# Tuning a nanobody against an anti-sigma factor antagonist

The target is a bacterial anti-sigma factor antagonist.

Target sequence: MELRTTLNDTEMTIALSGELNTLTSPKLAAEIAAHIERINSLIMDFKECDYVSSAGIRVLLSTFKTLKKKQGNMQLINIGENFKEVLDATGLDAVFGLI

Starting nanobody, numbered sequentially rather than by an antibody scheme: QVQLVESGGGLVQPGGSLRLSCAASGFNLRYFIMNWVRQPPGKGLEWVSGIADNTGITTYADSVEGRFTIIRDNDKKMVYLQMTSLKTEDTAVYYCAKDNFLGVGPGDPEGLEISEGQGTQVTVSS

Predicted starting complex, target first:
């Protein structure tokens, strides 16, 4: 799992490469935690990450709640078919504003 | 609609073996941490075992470690619990459970979506 982080003012973009699962989710959580207090917008780019398990979704949902609490936002972009299937099945596509 | 249907329970003697099955439908099993929980007579739910997503990491309650094996088959949409060296204290209704993100981590009872069915009864008795 590789993470590429770009900061532009208070907007952070994280490009994920690989699989977001039980073993890799702590790395994503740590990267978000390192920056969360100084940003108000997070863009998560899934162009190279189509496997996202329930462990990964827990990190995304926790992050979404944290940003919403401070009046920020979180966007998921470049979502592949497999990850979209999981979002549809859990009803989280509506939560994340994808529909 | 998520459905989890347990089967394979029965009456066995101490030291015996059983293999429980959980048929999963309404979601793609390969993306979810799956668990077995049980309810002994007159007691609350007790977590038994979990199997992680595509990592395949397994975890067990101390009381069953070394005797039970959790197995997933994503293509057949099945989760199994192979039980050996059964003891009378293993008597319980066994339920399959799906991780639903509500708890603080995998295997957290608050984060488990347990089947709405009756589970499968395991009775270990001489």
């Amino acid at each position: 799992m590789e993470l590429r982080t770009t900061l532009n003012d208070t907007e952070m973009t994280i490009a994920l490469s690989g699989e977001l699962n039980t073993l890799t989710s702590p790395k994503l959580a740590a990267e978000i935690a390192a920056h969360i207090e100084r940003i108000n917008s997070l863009i998560m780019d899934f162009k190279e990450c189509d496997y996202v398990s329930s462990a990964g979704i827990r990190v995304l949902l926790s992050t979404f709640k944290t940003l919403k609490k401070k009046q920020g936002n979180m966007q998921l972009i470049n979502i592949g078919e497999n990850f979209k299937e999981v979002l549809d099945a859990t009803g989280l596509d509506a939560v994340f504003g994808l529909i | 609609q998520v459905q989890l249907v347990e089967s394979g329970g029965g009456l066995v003697q101490p030291g015996g073996s059983l293999r429980l099955s959980c048929a999963a439908s309404g979601f793609n099993l390969r993306y979810f941490i799956m668990n077995w929980v049980r309810q002994p007579p007159g007691k609350g739910l007790e977590w038994v075992s979990g199997i992680a997503d595509n990592t395949g990491i397994t975890t067990y309650a101390d009381s069953v470690e070394g005797r039970f094996t959790i197995i997933r088959d994503n293509d057949k949409k099945m989760v199994y619990l192979q039980m050996t060296s059964l003891k009378t204290e293993d008597t319980a209704v066994y339920y399959c459970a799906k991780d639903n993100f509500l708890g603080v981590g995998p295997g957290d009872p608050e984060g488990l979506e347990i089947s709405e069915g009756q589970g499968t009864q395991v009775t270990v008795s001489s």

All structures and outcomes described here are computed predictions, not experimental results.

## Mutant 1

The mutant with leucine in place of the binder's Tyr31 looks like a step backward in predicted binding. Both residues rest against target Tyr51 and Val86 and form a backbone-to-backbone hydrogen bond with target Ser54. Binder Arg30 even gains a hydrogen bond to target Asn82, so the contacts do not explain the loss.

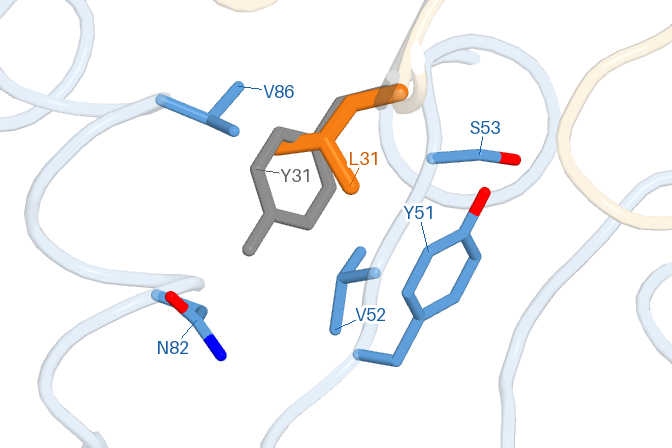
Leucine in place of Tyr31, with the old side chain gray, the new one orange, and target residues including Tyr51 and Val86 blue. Dashes in these pictures mark polar contacts in a single prediction; the text follows the consensus of the predictions, so the two can differ.

## Mutant 2

With tyrosine in place of the binder's Asp99, predicted affinity moves sharply downward. The aspartate hydrogen-bonds to target Ser54 and forms a salt bridge with target Arg58, whereas the mutant cannot be placed reliably. A bulky, neutral ring probably suits this site less than a compact negative charge.

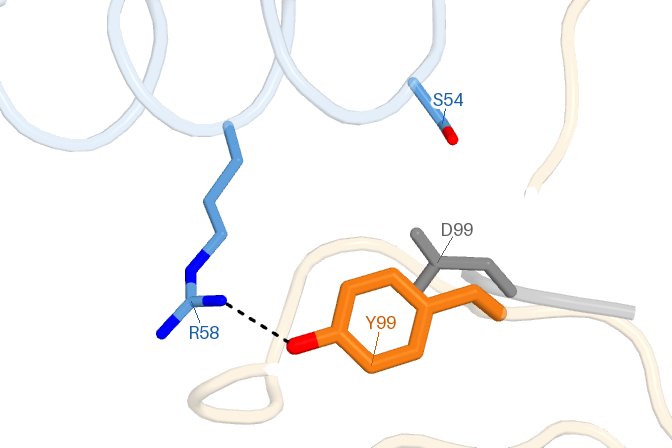
Tyrosine in place of Asp99, beside target Ser54 and Arg58.

## Mutant 3

With asparagine in place of its Ile33, the binder is expected to bind much as before. Isoleucine hydrogen-bonds through its backbone to target Ser54, while asparagine only grazes target Thr22 and Ser54. The isoleucine side chain seems to contribute little, and the mutation is not kept.

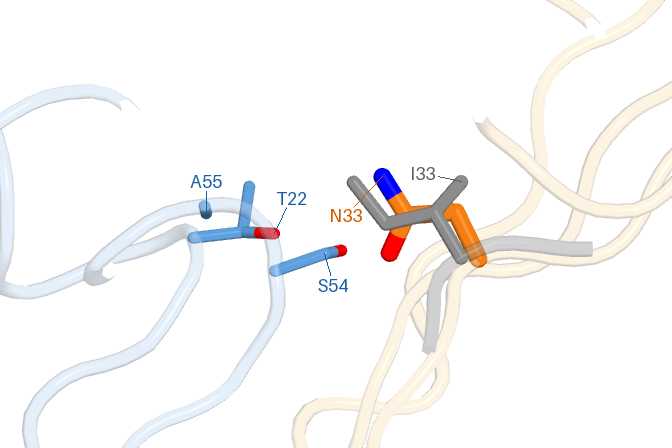
Asparagine in place of Ile33, near target Thr22, Ser54 and Ala55.

## Mutant 4

Judged against the best design so far, still the starting one, tryptophan in place of the binder's Gly105 confers essentially no change in predicted binding. Either residue merely brushes target Arg58, so the large ring apparently finds little to hold. Binder Ile33 gains contact with target Ala55 without evident benefit, and glycine stays.

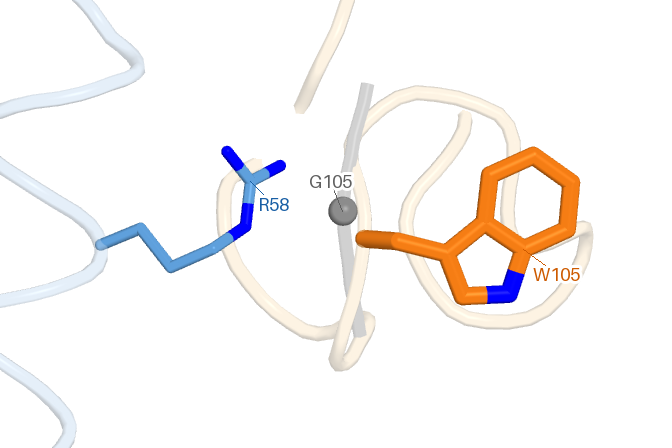
Tryptophan in place of Gly105, near target Arg58.

## Mutant 5

With asparagine in place of the binder's Phe32, modelled binding is far weaker than for the best design so far. The phenyl ring lies against target Ser54 and Thr90, both in helices, and no dependable complex emerges without it. A small polar amide probably cannot replace that broad nonpolar surface.

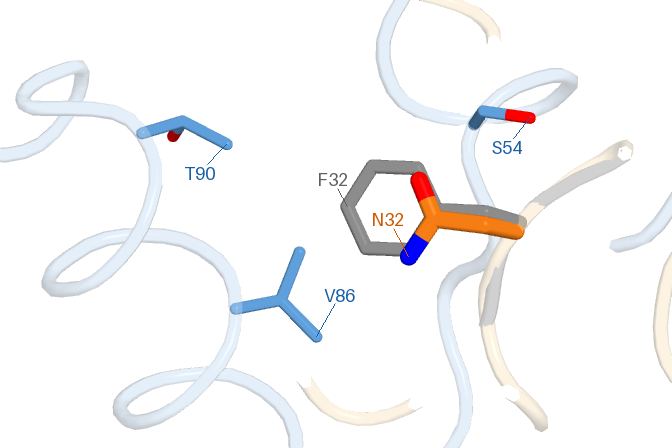
Asparagine in place of Phe32, with target Ser54, Val86 and Thr90.

## Mutant 6

Following two mutations, arginine in place of its Ile33 and aspartate in place of its Gly105, the binder is predicted to bind far more weakly. The original residues offer a backbone hydrogen bond to target Ser54 and a glancing contact with target Arg58, respectively, while the mutant's placement is uncertain. Each position has tolerated a neutral replacement, so charge may be the difficulty, but neither mutation can be singled out.

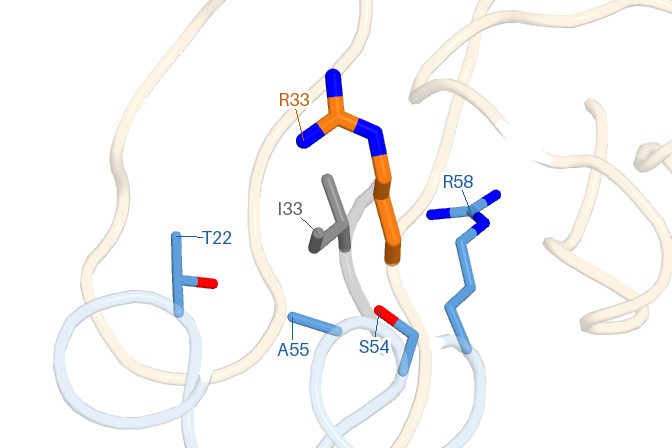
Arginine in place of Ile33, with target Thr22, Ser54, Ala55 and Arg58.

## Mutant 7

The mutant with tyrosine in place of both Asn28 and Arg30 of the binder looks like a setback in predicted affinity. Tyr28 packs against and hydrogen-bonds to target Glu85, which asparagine scarcely reaches. Binder Tyr30 keeps the backbone hydrogen bond to target Tyr51 and adds packing there. These gains leave the decline unexplained: extra contacts need not make a better design.

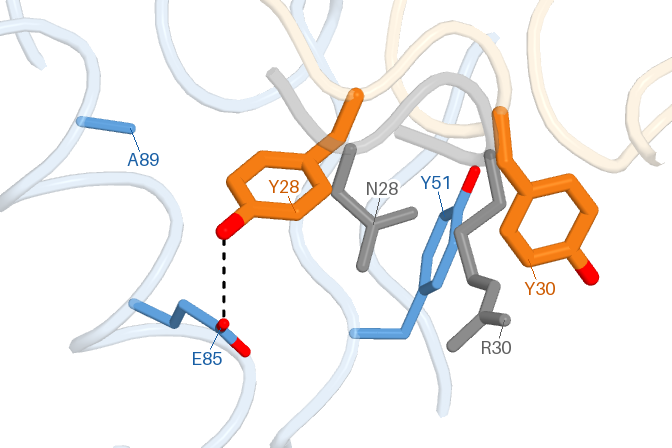
Tyrosines in place of Asn28 and Arg30, with target Tyr51, Glu85 and Ala89.

## Mutant 8

With aspartate in place of the binder's Asn54, computed affinity moves downward. Asparagine hydrogen-bonds to target Glu19 and Asn21, and holds target Tyr51 through packing and a backbone hydrogen bond. The mutant has no well-defined binding mode. Aspartate lacks the amide's hydrogen-bond donor, and its charge may repel target Glu19.

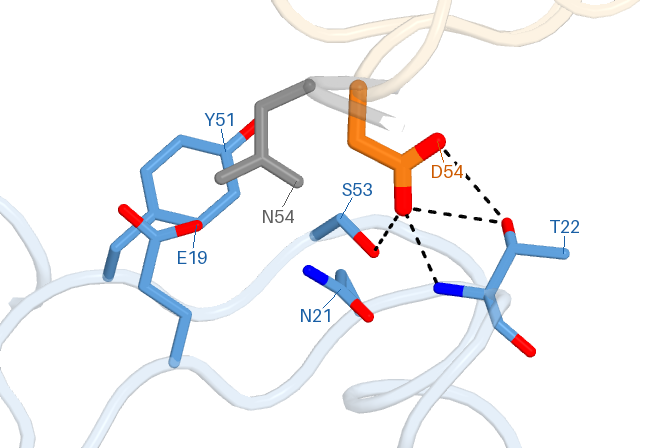
Aspartate in place of Asn54, near target Glu19, Asn21 and Tyr51.

## Mutant 9

With leucine in place of its Ala52 and tryptophan in place of its Ile57, the binder is expected to bind far less avidly. The original side chains sit against target loop residues Thr22 and Leu23, respectively, and the mutant cannot be positioned with confidence. Crowding of that loop is plausible, though either mutation could be responsible.

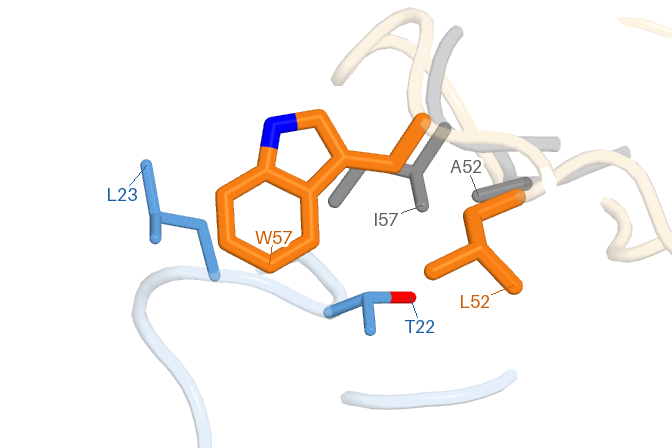
Leucine in place of Ala52 and tryptophan in place of Ile57, beside target Thr22 and Leu23.

## Mutant 10

Judged against the best design so far, proline in place of the binder's Asn28 confers improved predicted binding. Where asparagine only skims target Glu85, proline nestles against target Glu85 and Ala89, and binder Phe32 gains contact with target Val86. The compact ring may fit this helical surface while stiffening the binder's loop. Pro28 is carried forward.

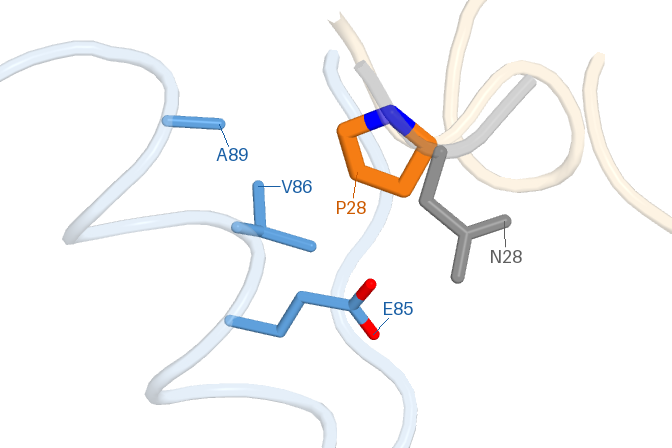
Proline in place of Asn28, with target Glu85, Val86 and Ala89.

## Mutant 11

With glutamine in place of the binder's Ile33 and aspartate in place of its Asn54, modelled binding is far weaker than for the Pro28 design. Position 33 loses its backbone hydrogen bond to target Ser54. The new aspartate hydrogen-bonds to target Thr22 and Ser53 instead of Glu19, Asn21 and Tyr51. Binder Arg30 and Tyr31 lose their backbone hydrogen bonds, and binder Phe32 leaves target Ser54. The interface appears to shift, with aspartate the likelier cause because it is also unfavorable alone.

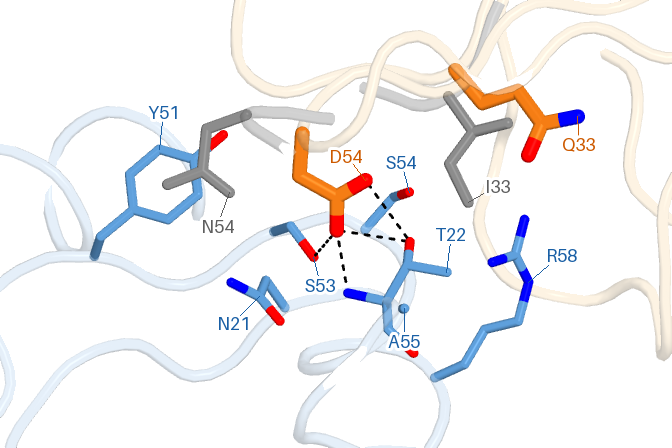
Glutamine in place of Ile33 and aspartate in place of Asn54, near target Thr22, Tyr51, Ser53 and Ser54.

## Mutant 12

Following the introduction of leucine in place of its Phe32, the binder is predicted to bind much more weakly. Phenylalanine spans target Ser54, Val86 and Thr90, whereas leucine retains only a faint contact with the serine. Hydrophobicity alone seems insufficient, and the ring's reach and flat shape probably matter.

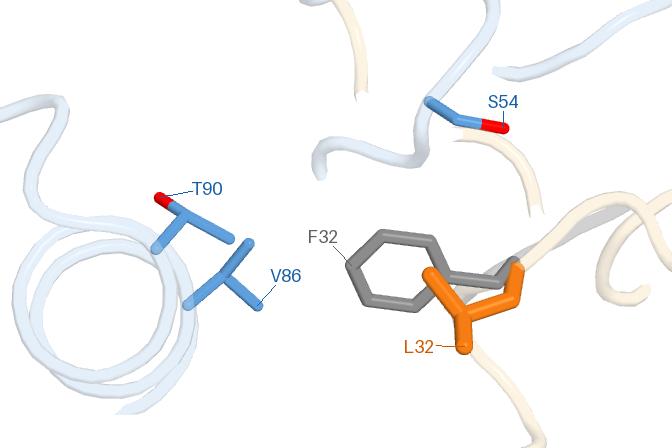
Leucine in place of Phe32, with target Ser54, Val86 and Thr90.

## Mutant 13

The mutant with asparagine in place of the binder's Tyr31 and glutamine in place of its Ile33 looks like an improvement in predicted binding. Asn31 preserves the contacts with target Tyr51, Val86 and Ser54 and adds a hydrogen bond to the backbone of target Val52. Binder Gln33 keeps isoleucine's backbone hydrogen bond to target Ser54. The added bond, which a leucine side chain cannot make, is a plausible explanation, but neither mutation is tested alone. Both are carried forward.

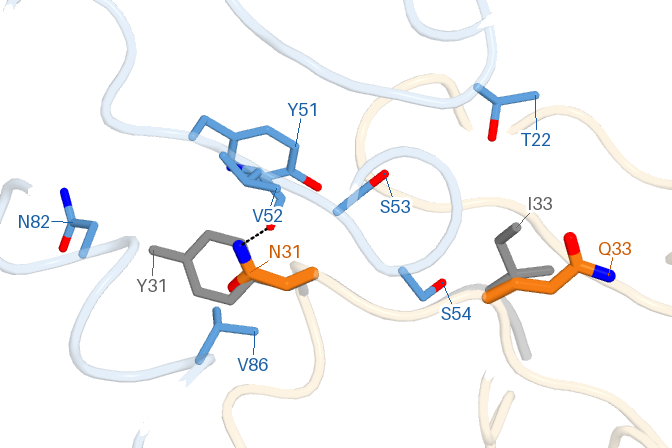
Asparagine in place of Tyr31 and glutamine in place of Ile33, near target Tyr51, Val52, Ser54 and Val86.

## Mutant 14

With tyrosine in place of the binder's Phe27 and isoleucine in place of its Phe32, predicted affinity falls steeply. Beforehand, the first ring hardly meets target Ala89, while the second covers target Ser54, Val86 and Thr90. Afterward, the model finds no convincing arrangement. Earlier single mutations point to the loss of Phe32, although Tyr27 may contribute.

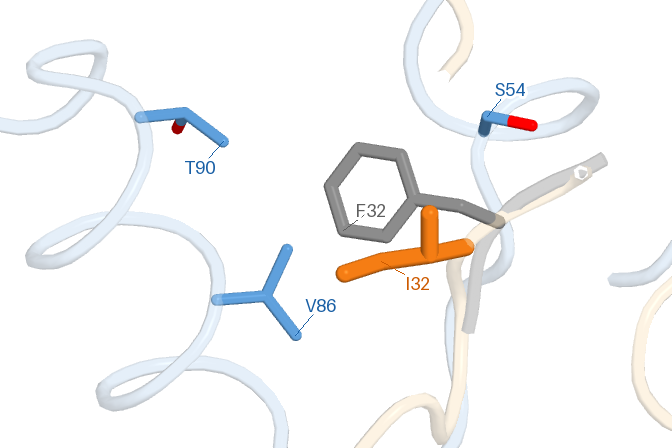
Isoleucine in place of Phe32, with target Ser54, Val86 and Thr90.

## Mutant 15

With leucine in place of its Asp99, the binder is expected to bind less avidly. The hydrogen bond to target Ser54 and the salt bridge with target Arg58 give way to marginal contacts. Leucine resembles aspartate in shape, so the loss suggests that the carboxylate itself matters.

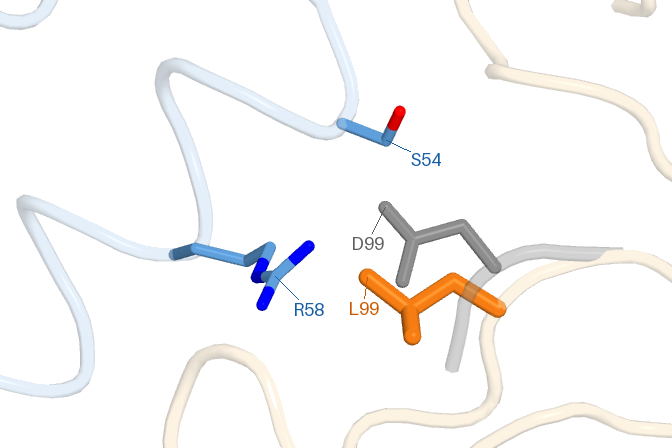
Leucine in place of Asp99, beside target Ser54 and Arg58.

## Mutant 16

Judged against the best design so far, glycine in place of the binder's Phe101 confers stronger predicted binding. The ring packs against target Ser54, Ile57, Thr90 and Leu92, whereas glycine makes only light contacts. Elsewhere, binder Phe32 trades target Ser54 for Ala89, and binder Lys98 gains a hydrogen bond to that alanine's backbone. Binder Asp99 now bonds to target Ser54 through its backbone instead of its side chain. Removing the ring may let the loop settle more favorably. Gly101 is carried forward.

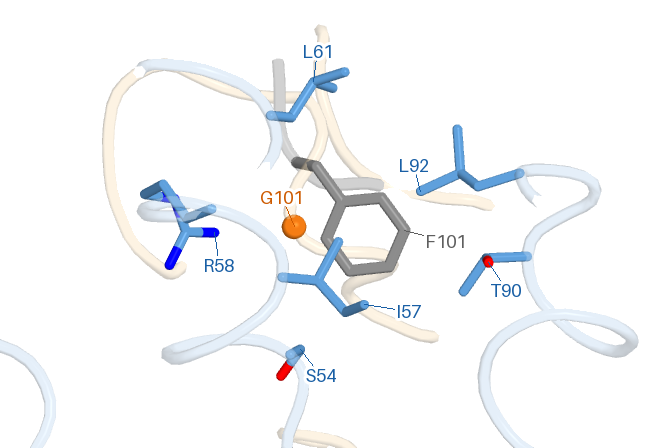
Glycine in place of Phe101, near target Ser54, Ile57, Thr90 and Leu92.

## Mutant 17

With aspartate in place of the binder's Phe32 and threonine in place of its Gly101, modelled binding is far weaker than for the best design so far. The ring that meets target Val86, Ala89 and Thr90 is gone, and no trustworthy complex results. A charge probably suits this largely nonpolar patch poorly, and threonine may also restrict the loop where glycine sat lightly.

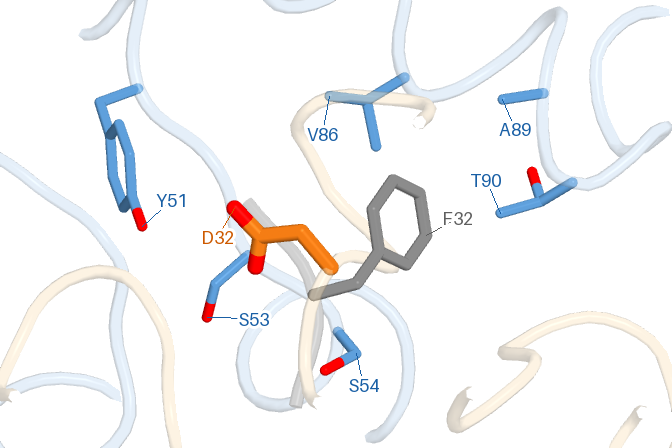
Aspartate in place of Phe32, laid onto the earlier design's pose, near target Val86, Ala89 and Thr90.

## What the target wants from a binder

The best design overall is mutant 16, which carries Pro28, Asn31, Gln33 and Gly101. It is predicted to bind far better than the starting nanobody, and its interface is modelled with confidence.

Final sequence: QVQLVESGGGLVQPGGSLRLSCAASGFPLRNFQMNWVRQPPGKGLEWVSGIADNTGITTYADSVEGRFTIIRDNDKKMVYLQMTSLKTEDTAVYYCAKDNGLGVGPGDPEGLEISEGQGTQVTVSS

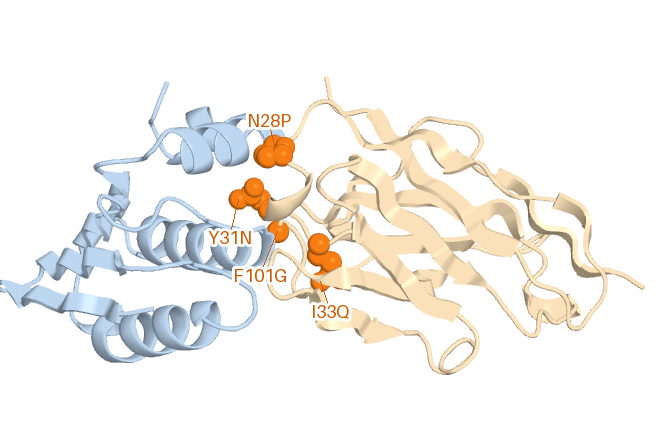
The final complex, with the target pale blue, the binder pale orange, and side chains that differ from the start as orange spheres.

The predictions favor keeping three binder anchors. Phe32 supplies an aromatic ring against target Val86, Ala89 and Thr90. Asp99 supplies a negative charge for target Arg58, and Asn54 a neutral amide for target Glu19 and Asn21. Binder Asp53, Thr55 and Ile57 also engage the target loop from Asn21 to Leu23, though none is tested alone.

Around these anchors, the predictions favor compact binder residues: proline at 28, glycine at 101, and asparagine at 31 when paired with glutamine at 33. They disfavor aliphatic or small polar replacements at 32, leucine or tyrosine at 99, aspartate at 54 and leucine at 31. Enlarging 52 and 57 together, charging 33 and 105 together, and placing tyrosines at both 28 and 30 also fare poorly. In these models, fit and well-matched polar partners appear to count for more than added bulk.